Biochemist: What surface does this 72-residue minibinder cover on its target, a DksA/TraR C4-type zinc finger domain-containing protein?

The target sequence is: MSVTGMHEKDRLQLIALVEQRISELQKILSDSHPIAEKKQSQAGDAAANLDLTINAPVGEKILSEHKIELSQLTKNIAWLKTDEAGVCIRCGCDIPTGRLKAVLTTRQCVACASSND

The starting binder is: SEDEMNARIHLEIAEKIRALERLRDELVASGAPKAAIDDVERQMFPLNRELRLRIRATAREQAERAARGENQ

Predicted complex (target, then binder):
């Protein structure tokens, strides 16, 4: 039974897509962060530690972007589980399901997202 | 009838929302300050929410009547 203007099937599909992406990001972040901790705690290979140091600025930017995406997706999963799932947080209109599937991190309709620019 | 009254209320709220949408479009087109556009969007939110809740309540009631075999 629909809780919003969104069909329940579409809501469940969106939740699955967002949860899948969250799991992917959590694995990426866990592998990156624990690798650095593992090397320190296990007296890891010095050459591997040097490689991490040389690539640290690029790695930090990529991790920061992934952390931001994870934060956004976490908010979206919580939102999708409420009776306001798919409702623009600015104007309160129904966001088309196609937009939600194309931009998993959005909680705003196109009009509101564009006006923020 | 109750169905006719509900439809009229839905239409009245929808007309208010459309007026605000037109105002938002005019403000965007004229290059109005972001704060003015934000204010219009903020005014739309409770109207969109009220309309959505009323439409859902009416649809749920009609489905329940149909499920019980009541004349609608």
């Amino acid at each position: 039974m629909s809780v919003t203007g969104m069909h329940e099937k579409d809501r469940l599909q969106l939740i699955a897509l967002v949860e899948q992406r969250i799991s992917e990001l959590q694995k990426i972040l866990s592998d990156s962060h624990p690798i650095a901790e593992k090397k320190q705690s296990q007296a890891g290979d010095a050459a591997a530690n040097l490689d991490l140091t040389i690539n640290a600025p690029v790695g930090e930017k990529i991790l920061s972007e992934h952390k931001i995406e994870l934060s956004q997706l976490t908010k979206n999963i919580a939102w999708l589980k409420t009776d306001e799932a798919g409702v623009c947080i600015r104007c309160g209109c129904d966001i088309p399901t196609g937009r939600l599937k194309a931009v998993l991190t959005t909680r705003q309709c196109v009009a509101c997202a564009s006006s923020n620019d | 009838s109750e169905d006719e009254m509900n439809a009229r209320i839905h239409l009245e709220i929808a007309e208010k929302i459309r007026a605000l949408e037109r105002l938002r479009d005019e403000l965007v087109a004229s290059g109005a300050p972001k704060a003015a556009i934000d204010d219009v969007e903020r005014q739309m939110f409770p109207l969109n929410r009220e309309l959505r809740l009323r439409i859902r309540a009416t649809a749920r009631e009609q489905a329940e009547r149909a499920a019980r075999g009541e004349n609608q």

Structural biologist: It covers the cysteine-bearing loops of the zinc finger, an adjoining helix and a little of the N-terminus, mainly using its own second helix. All structures and binding effects here are computed, not measured, and may be mistaken.

Biochemist: Should p.Glu41Gln be considered a gain-of-binding variant?

Structural biologist: Yes, it is predicted to gain binding, and it becomes the parent sequence, the base for further substitutions. Like glutamate, glutamine at this second-helix position rests against target Cys112 and hydrogen-bonds to target Ser115. It gives up a salt bridge to target Arg90, so the contacts do not readily explain the gain.

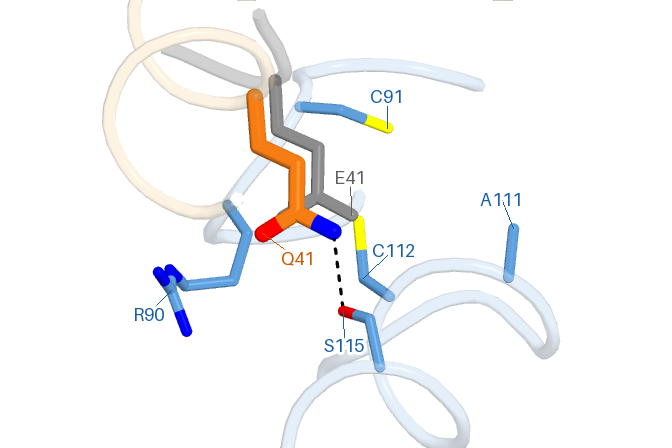
Binder p.Glu41Gln, with the old side chain gray, the new one orange, and target residues including Arg90, Cys112 and Ser115 blue. Throughout, dashed lines are the polar contacts of just the one model drawn; only those that persist from model to model count as bonds in the text.

Biochemist: Should I prioritize p.Arg49Ala when choosing which binders to make?

Structural biologist: No, predicted binding falls sharply. Alanine cannot replace arginine's salt bridge to target Glu84, and binder Arg56 also loses its packing against target Val3. The long, positive side chain probably helps anchor the helix.

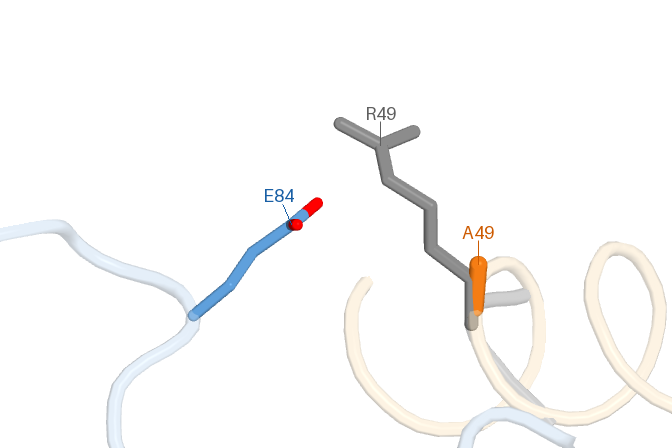
Binder p.Arg49Ala with target Glu84.

Biochemist: Would ordering p.Phe45Tyr give me a better binder than I have now?

Structural biologist: No, an equivalent one is predicted, so phenylalanine stays. Both residues lie against target Ile89, Cys91 and Gly92 and make a backbone-to-backbone hydrogen bond with that cysteine. Tyrosine adds a hydrogen bond to target Glu84 without evident benefit.

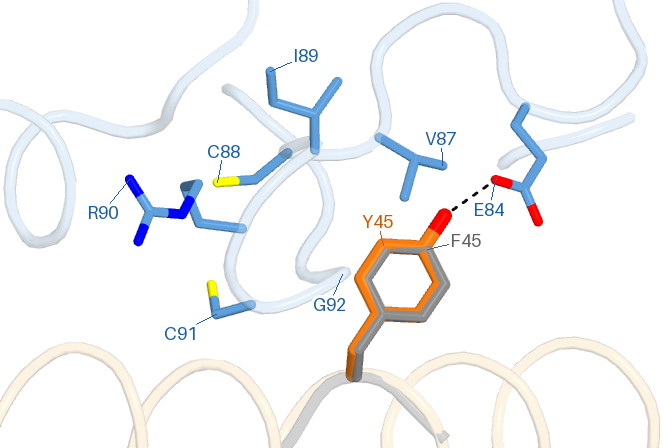
Binder p.Phe45Tyr with target Glu84, Ile89, Cys91 and Gly92.

Biochemist: p.Ala57Glu: keep or toss, binding-wise?

Structural biologist: Either, as modelled binding is about the same, and the parent sequence retains alanine. Neither residue makes a lasting target contact from this part of the second helix.

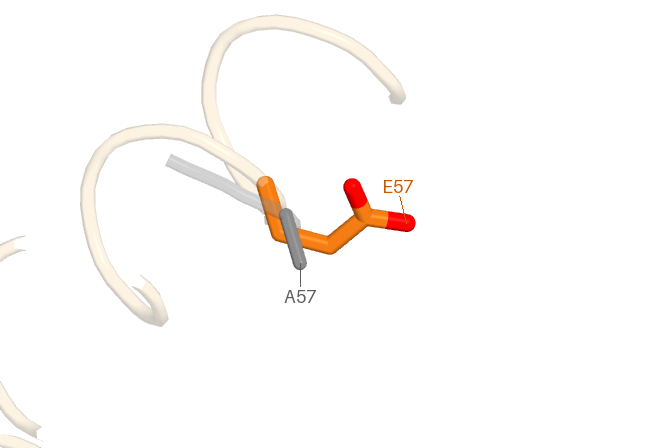
Binder p.Ala57Glu, with no target residue near enough to draw.

Biochemist: Is binding diminished in the p.Arg42Tyr design?

Structural biologist: Yes, it is predicted to be. Binder Arg42 sits near the likewise positive target Arg90, which tyrosine only grazes. Removing that repulsion might have helped, so the contacts leave the loss unexplained.

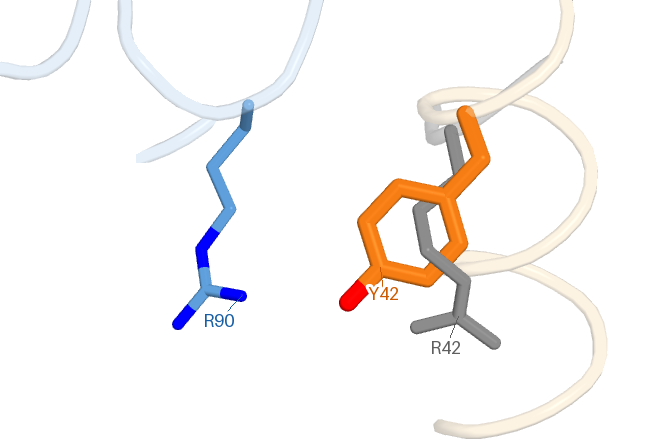
Binder p.Arg42Tyr with target Arg90.

Biochemist: So if I introduce p.Ile37Val and p.Phe45Met, does binding go down?

Structural biologist: Yes, computed binding drops. Either residue at binder position 37 just brushes target Ser115. Methionine keeps the backbone bond to target Cys91, but its packing shifts from target Ile89 to Arg90. A flat ring may fit this loop better, though neither substitution is isolated.

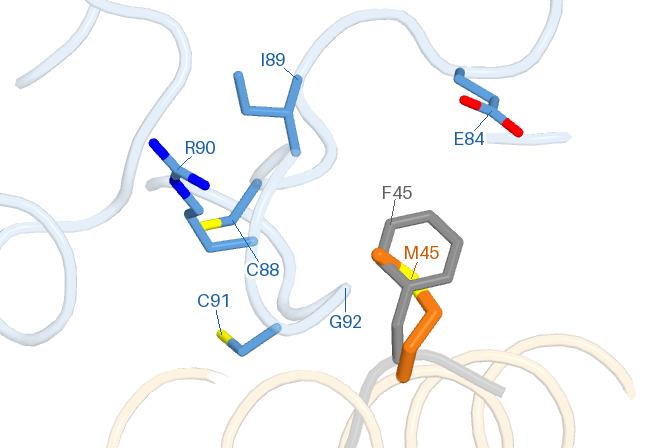
Binder p.Phe45Met with target Ile89, Arg90, Cys91 and Gly92.

Biochemist: Does p.Gln41Met with p.Asn48Arg count as a gain-of-binding design?

Structural biologist: No, a large loss is predicted. Methionine packs against target Arg90, Cys91 and Cys112 but lacks the hydrogen bond to target Ser115. Arginine preserves asparagine's bond to the target Cys91 backbone, yet binder Met44 and Phe45 lose their packing and backbone bond, respectively, with that cysteine. Binder Arg52 also switches its salt bridge from target Asp94 to Glu84. Together, the substitutions may unseat the helix.

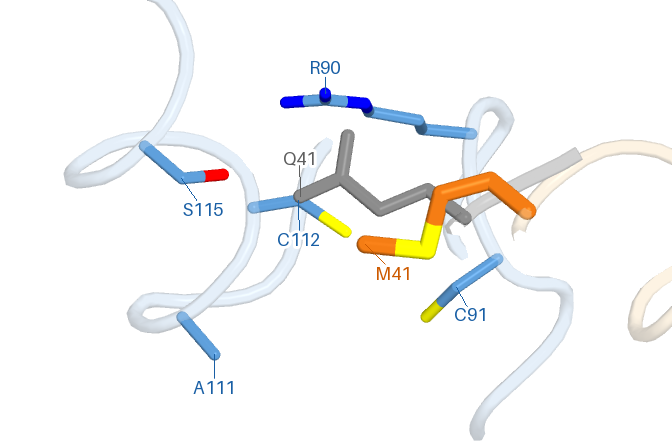
Binder p.Gln41Met with target Arg90, Cys91, Cys112 and Ser115.

Biochemist: Should p.Gln41Lys be a priority?

Structural biologist: No, predicted binding falls. Lysine retains glutamine's contacts and adds hydrogen bonds to target Asn116 and to the backbone of target Cys112. However, both it and binder Lys34 now put positive charge near target Arg90, which may outweigh those bonds.

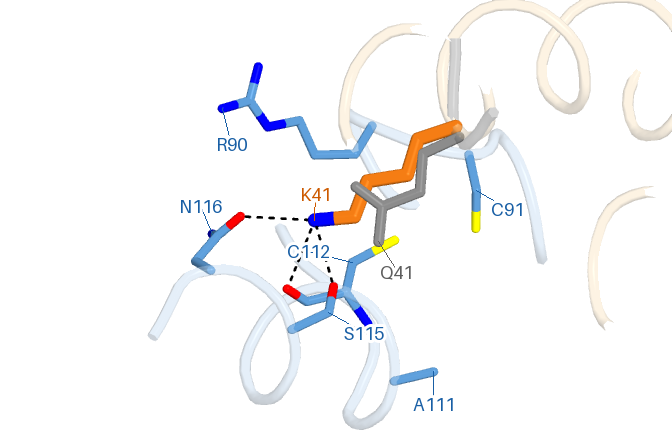
Binder p.Gln41Lys with target Arg90, Cys112, Ser115 and Asn116.

Biochemist: Would ordering p.Asp38Glu get me a better binder?

Structural biologist: Yes, a better one is predicted, and the substitution joins the parent sequence. Aspartate only skims target Arg90 and Asn116, while the longer glutamate, with the same charge, finds no steady partner. Direct contacts do not account for the improvement.

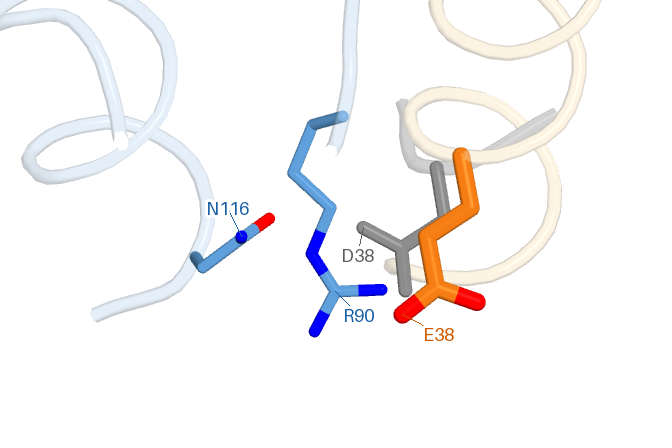
Binder p.Asp38Glu with target Arg90 and Asn116.

Biochemist: p.Ile37Pro plus p.Arg52Trp: keep or toss?

Structural biologist: Toss; modelled binding worsens greatly, and the binder cannot be placed reliably. In the parent sequence, Ile37 hardly reaches target Ser115, but Arg52 leans on target Val87, hydrogen-bonds to the target Gly92 backbone and pairs with target Asp94. Tryptophan lacks that charge and proline can break a helix, so either could be responsible.

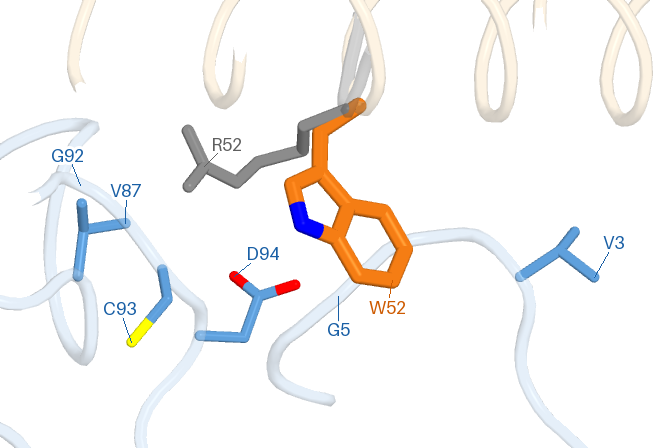
Binder p.Arg52Trp laid onto the parent sequence's pose, with target Val87, Gly92 and Asp94.

Biochemist: Is binding diminished with p.Gln41Met alone?

Structural biologist: Yes, in the prediction. Methionine still touches target Arg90 and Cys112, but target Ser115 loses both its hydrogen bond from this position and its packing with binder Val28. A neutral, polar tip seems to suit this spot better.

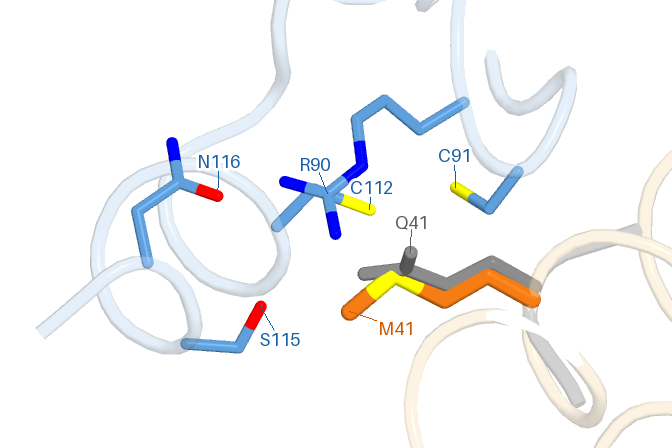
Binder p.Gln41Met with target Arg90, Cys112 and Ser115.

Biochemist: So if I introduce p.Phe45Arg and p.Asn48Arg, does binding go down?

Structural biologist: Yes, modelled binding drops heavily, and the binder's placement is uncertain. Phenylalanine and asparagine both sit closely against the target loop and bond to its Cys91 backbone. Two long, charged replacements may fit poorly, but their effects cannot be separated.

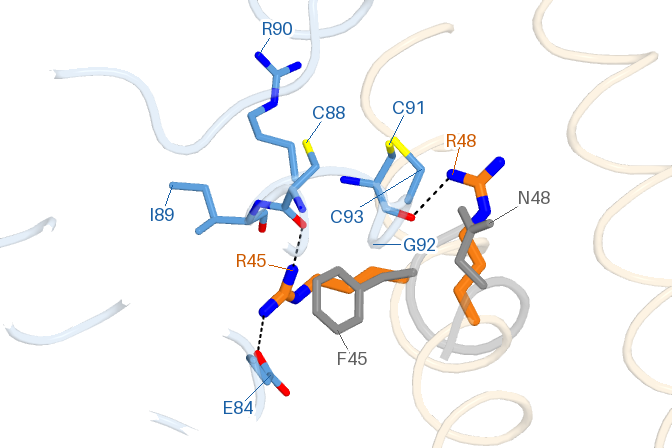
Binder p.Phe45Arg and p.Asn48Arg with target Ile89, Cys91, Gly92 and Cys93.

Biochemist: Should p.Met44Ile be considered a gain-of-binding variant?

Structural biologist: No, it is predicted to lose a great deal. Both side chains rest against target Cys91, so no lost partner explains it. Perhaps branched isoleucine fits less easily than flexible methionine.

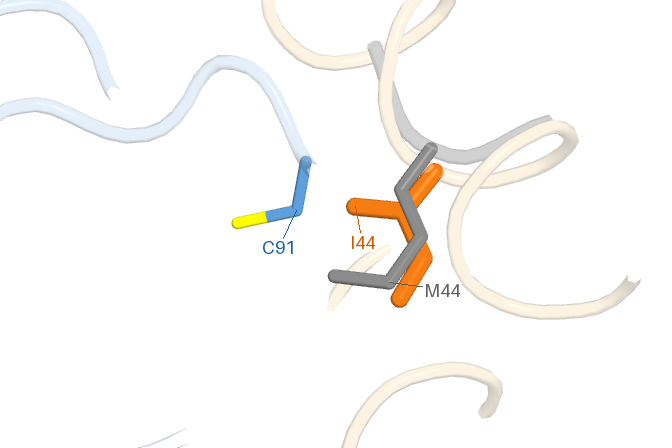
Binder p.Met44Ile with target Cys91.

Biochemist: Should I prioritize p.Ile55Tyr?

Structural biologist: There is no particular reason to; expected binding is essentially unchanged, and isoleucine stays. Neither side chain steadily engages the target from this second-helix position.

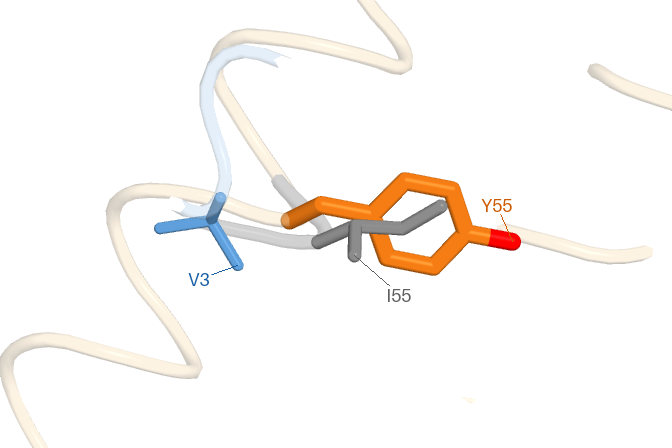
Binder p.Ile55Tyr with target Val3.

Biochemist: Would ordering p.Arg49Asp give me a better binder?

Structural biologist: No, a far worse one is predicted, with no dependable bound arrangement. In the current parent sequence, Arg49 only brushes target Glu84, but aspartate would bring a negative charge toward that acid. Given the alanine result, losing arginine's reach and charge probably matters too.

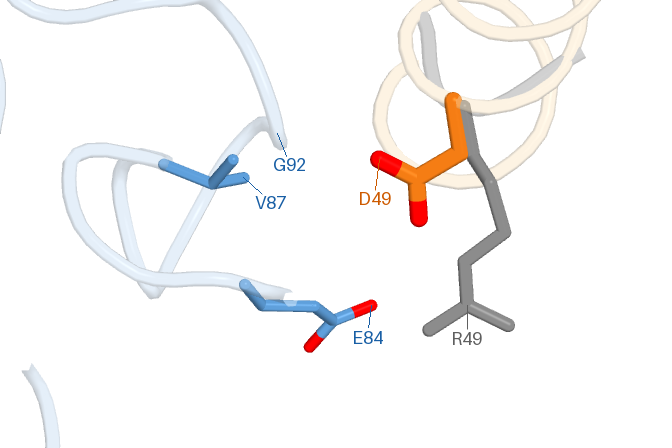
Binder p.Arg49Asp laid onto the parent sequence's pose, with target Glu84, Val87 and Gly92.

Biochemist: p.Arg52Tyr: keep or toss?

Structural biologist: Toss; computed binding worsens. Tyrosine settles against target Gly5, abandoning target Val87, Gly92 and Asp94. Binder Arg49 takes over those partners, apparently without compensating fully, and hydrogen bonds disappear from binder Gln41 to target Ser115 and from binder Arg56 to the target Thr4 backbone.

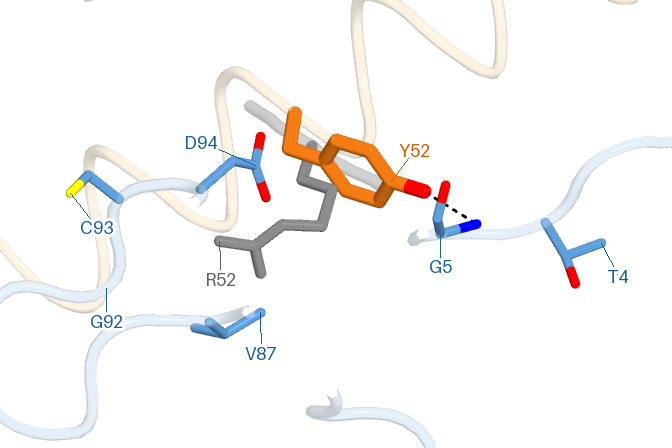
Binder p.Arg52Tyr with target Gly5, Val87, Gly92 and Asp94.

Biochemist: Is binding diminished by p.Arg24Met with p.Phe45Lys?

Structural biologist: Yes, severely, according to the prediction. Binder position 24, on the first helix, scarcely meets target Ala111 either way. Lysine adds a hydrogen bond to the target Ile89 backbone but forfeits the ring's packing against target Val87, Ile89 and Gly92. Binder Arg56 also loses its bond to target Thr4. The missing ring is a plausible cause, though not an isolated one.

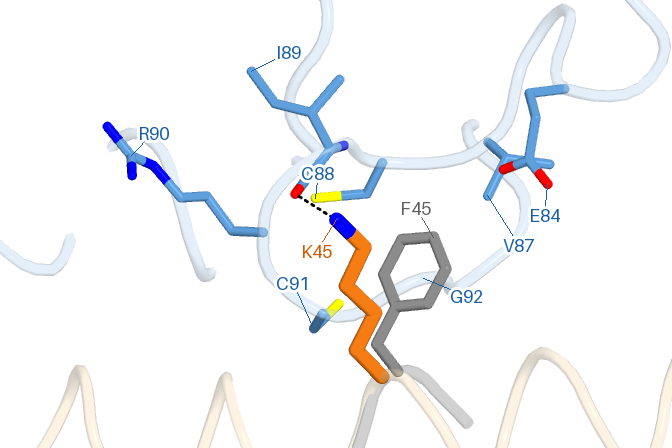
Binder p.Phe45Lys with target Val87, Ile89, Cys91 and Gly92.

Biochemist: If I introduce p.Phe45His and p.Arg56Glu, does binding go down?

Structural biologist: Yes, predicted binding drops steeply, and no convincing complex emerges. Histidine offers the target loop a smaller, more polar ring, while glutamate cannot donate a hydrogen bond to the target Thr4 backbone as arginine can. Either may contribute.

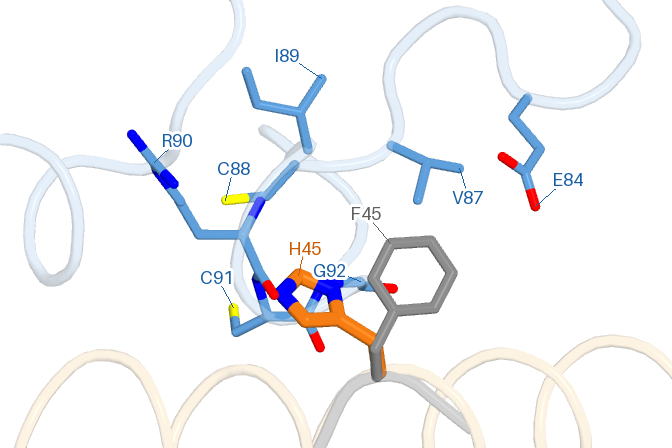
Binder p.Phe45His laid onto the parent sequence's pose, with target Val87, Ile89, Cys91 and Gly92.

Biochemist: Should p.Asp25Ala with p.Phe45Tyr be considered a gain-of-binding design?

Structural biologist: Yes, it gains predicted binding, and both substitutions are kept. Binder position 25, on the first helix, has no lasting target contact before or after. Tyrosine preserves the ring's packing and adds a hydrogen bond to target Glu84, although binder Gln41 loses its bond to target Ser115. Tyrosine alone is predicted to be neutral in an earlier parent sequence, so neither substitution can take sole credit.

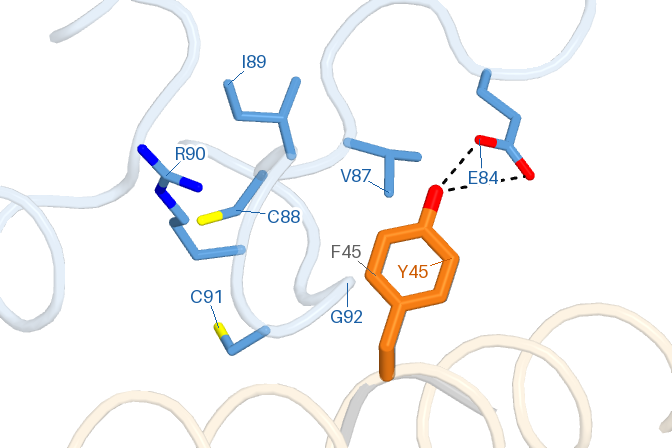
Binder p.Phe45Tyr with target Glu84, Val87, Ile89, Cys91 and Gly92.

Biochemist: Which design comes out best overall?

Structural biologist: That one, carrying p.Asp25Ala, p.Asp38Glu, p.Glu41Gln and p.Phe45Tyr. It is predicted to bind far better than the starting binder, with a confidently modelled interface.

Its sequence is: SEDEMNARIHLEIAEKIRALERLRAELVASGAPKAAIEDVQRQMYPLNRELRLRIRATAREQAERAARGENQ

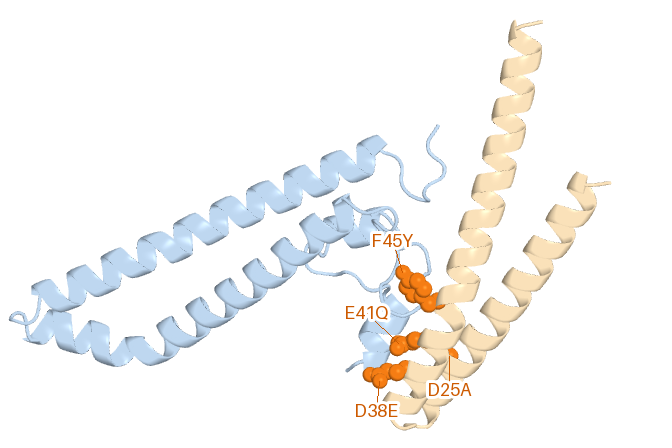
The whole final complex, with the target pale blue, the binder pale orange and side chains that differ from the start as orange spheres.

Biochemist: So what does this target want from a binder?

Structural biologist: The predictions favor a helix fitted against the target loop around Cys91, with methionine at binder position 44, phenylalanine or tyrosine at 45, and asparagine at 48 bonding to the loop's backbone. They favor binder arginines at 49 and 52, facing target Glu84 and Asp94, while binder Arg56 reaches the target's N-terminus. Neutral, polar glutamine does best at binder position 41, and glutamate is preferred at 38 for unclear reasons. On the binder, they argue against lysine or methionine at 41, isoleucine at 44, and giving up the arginines at 42, 49 or 52. Designs with other residues at 45 or 48 also fare worse, though each carries a second substitution.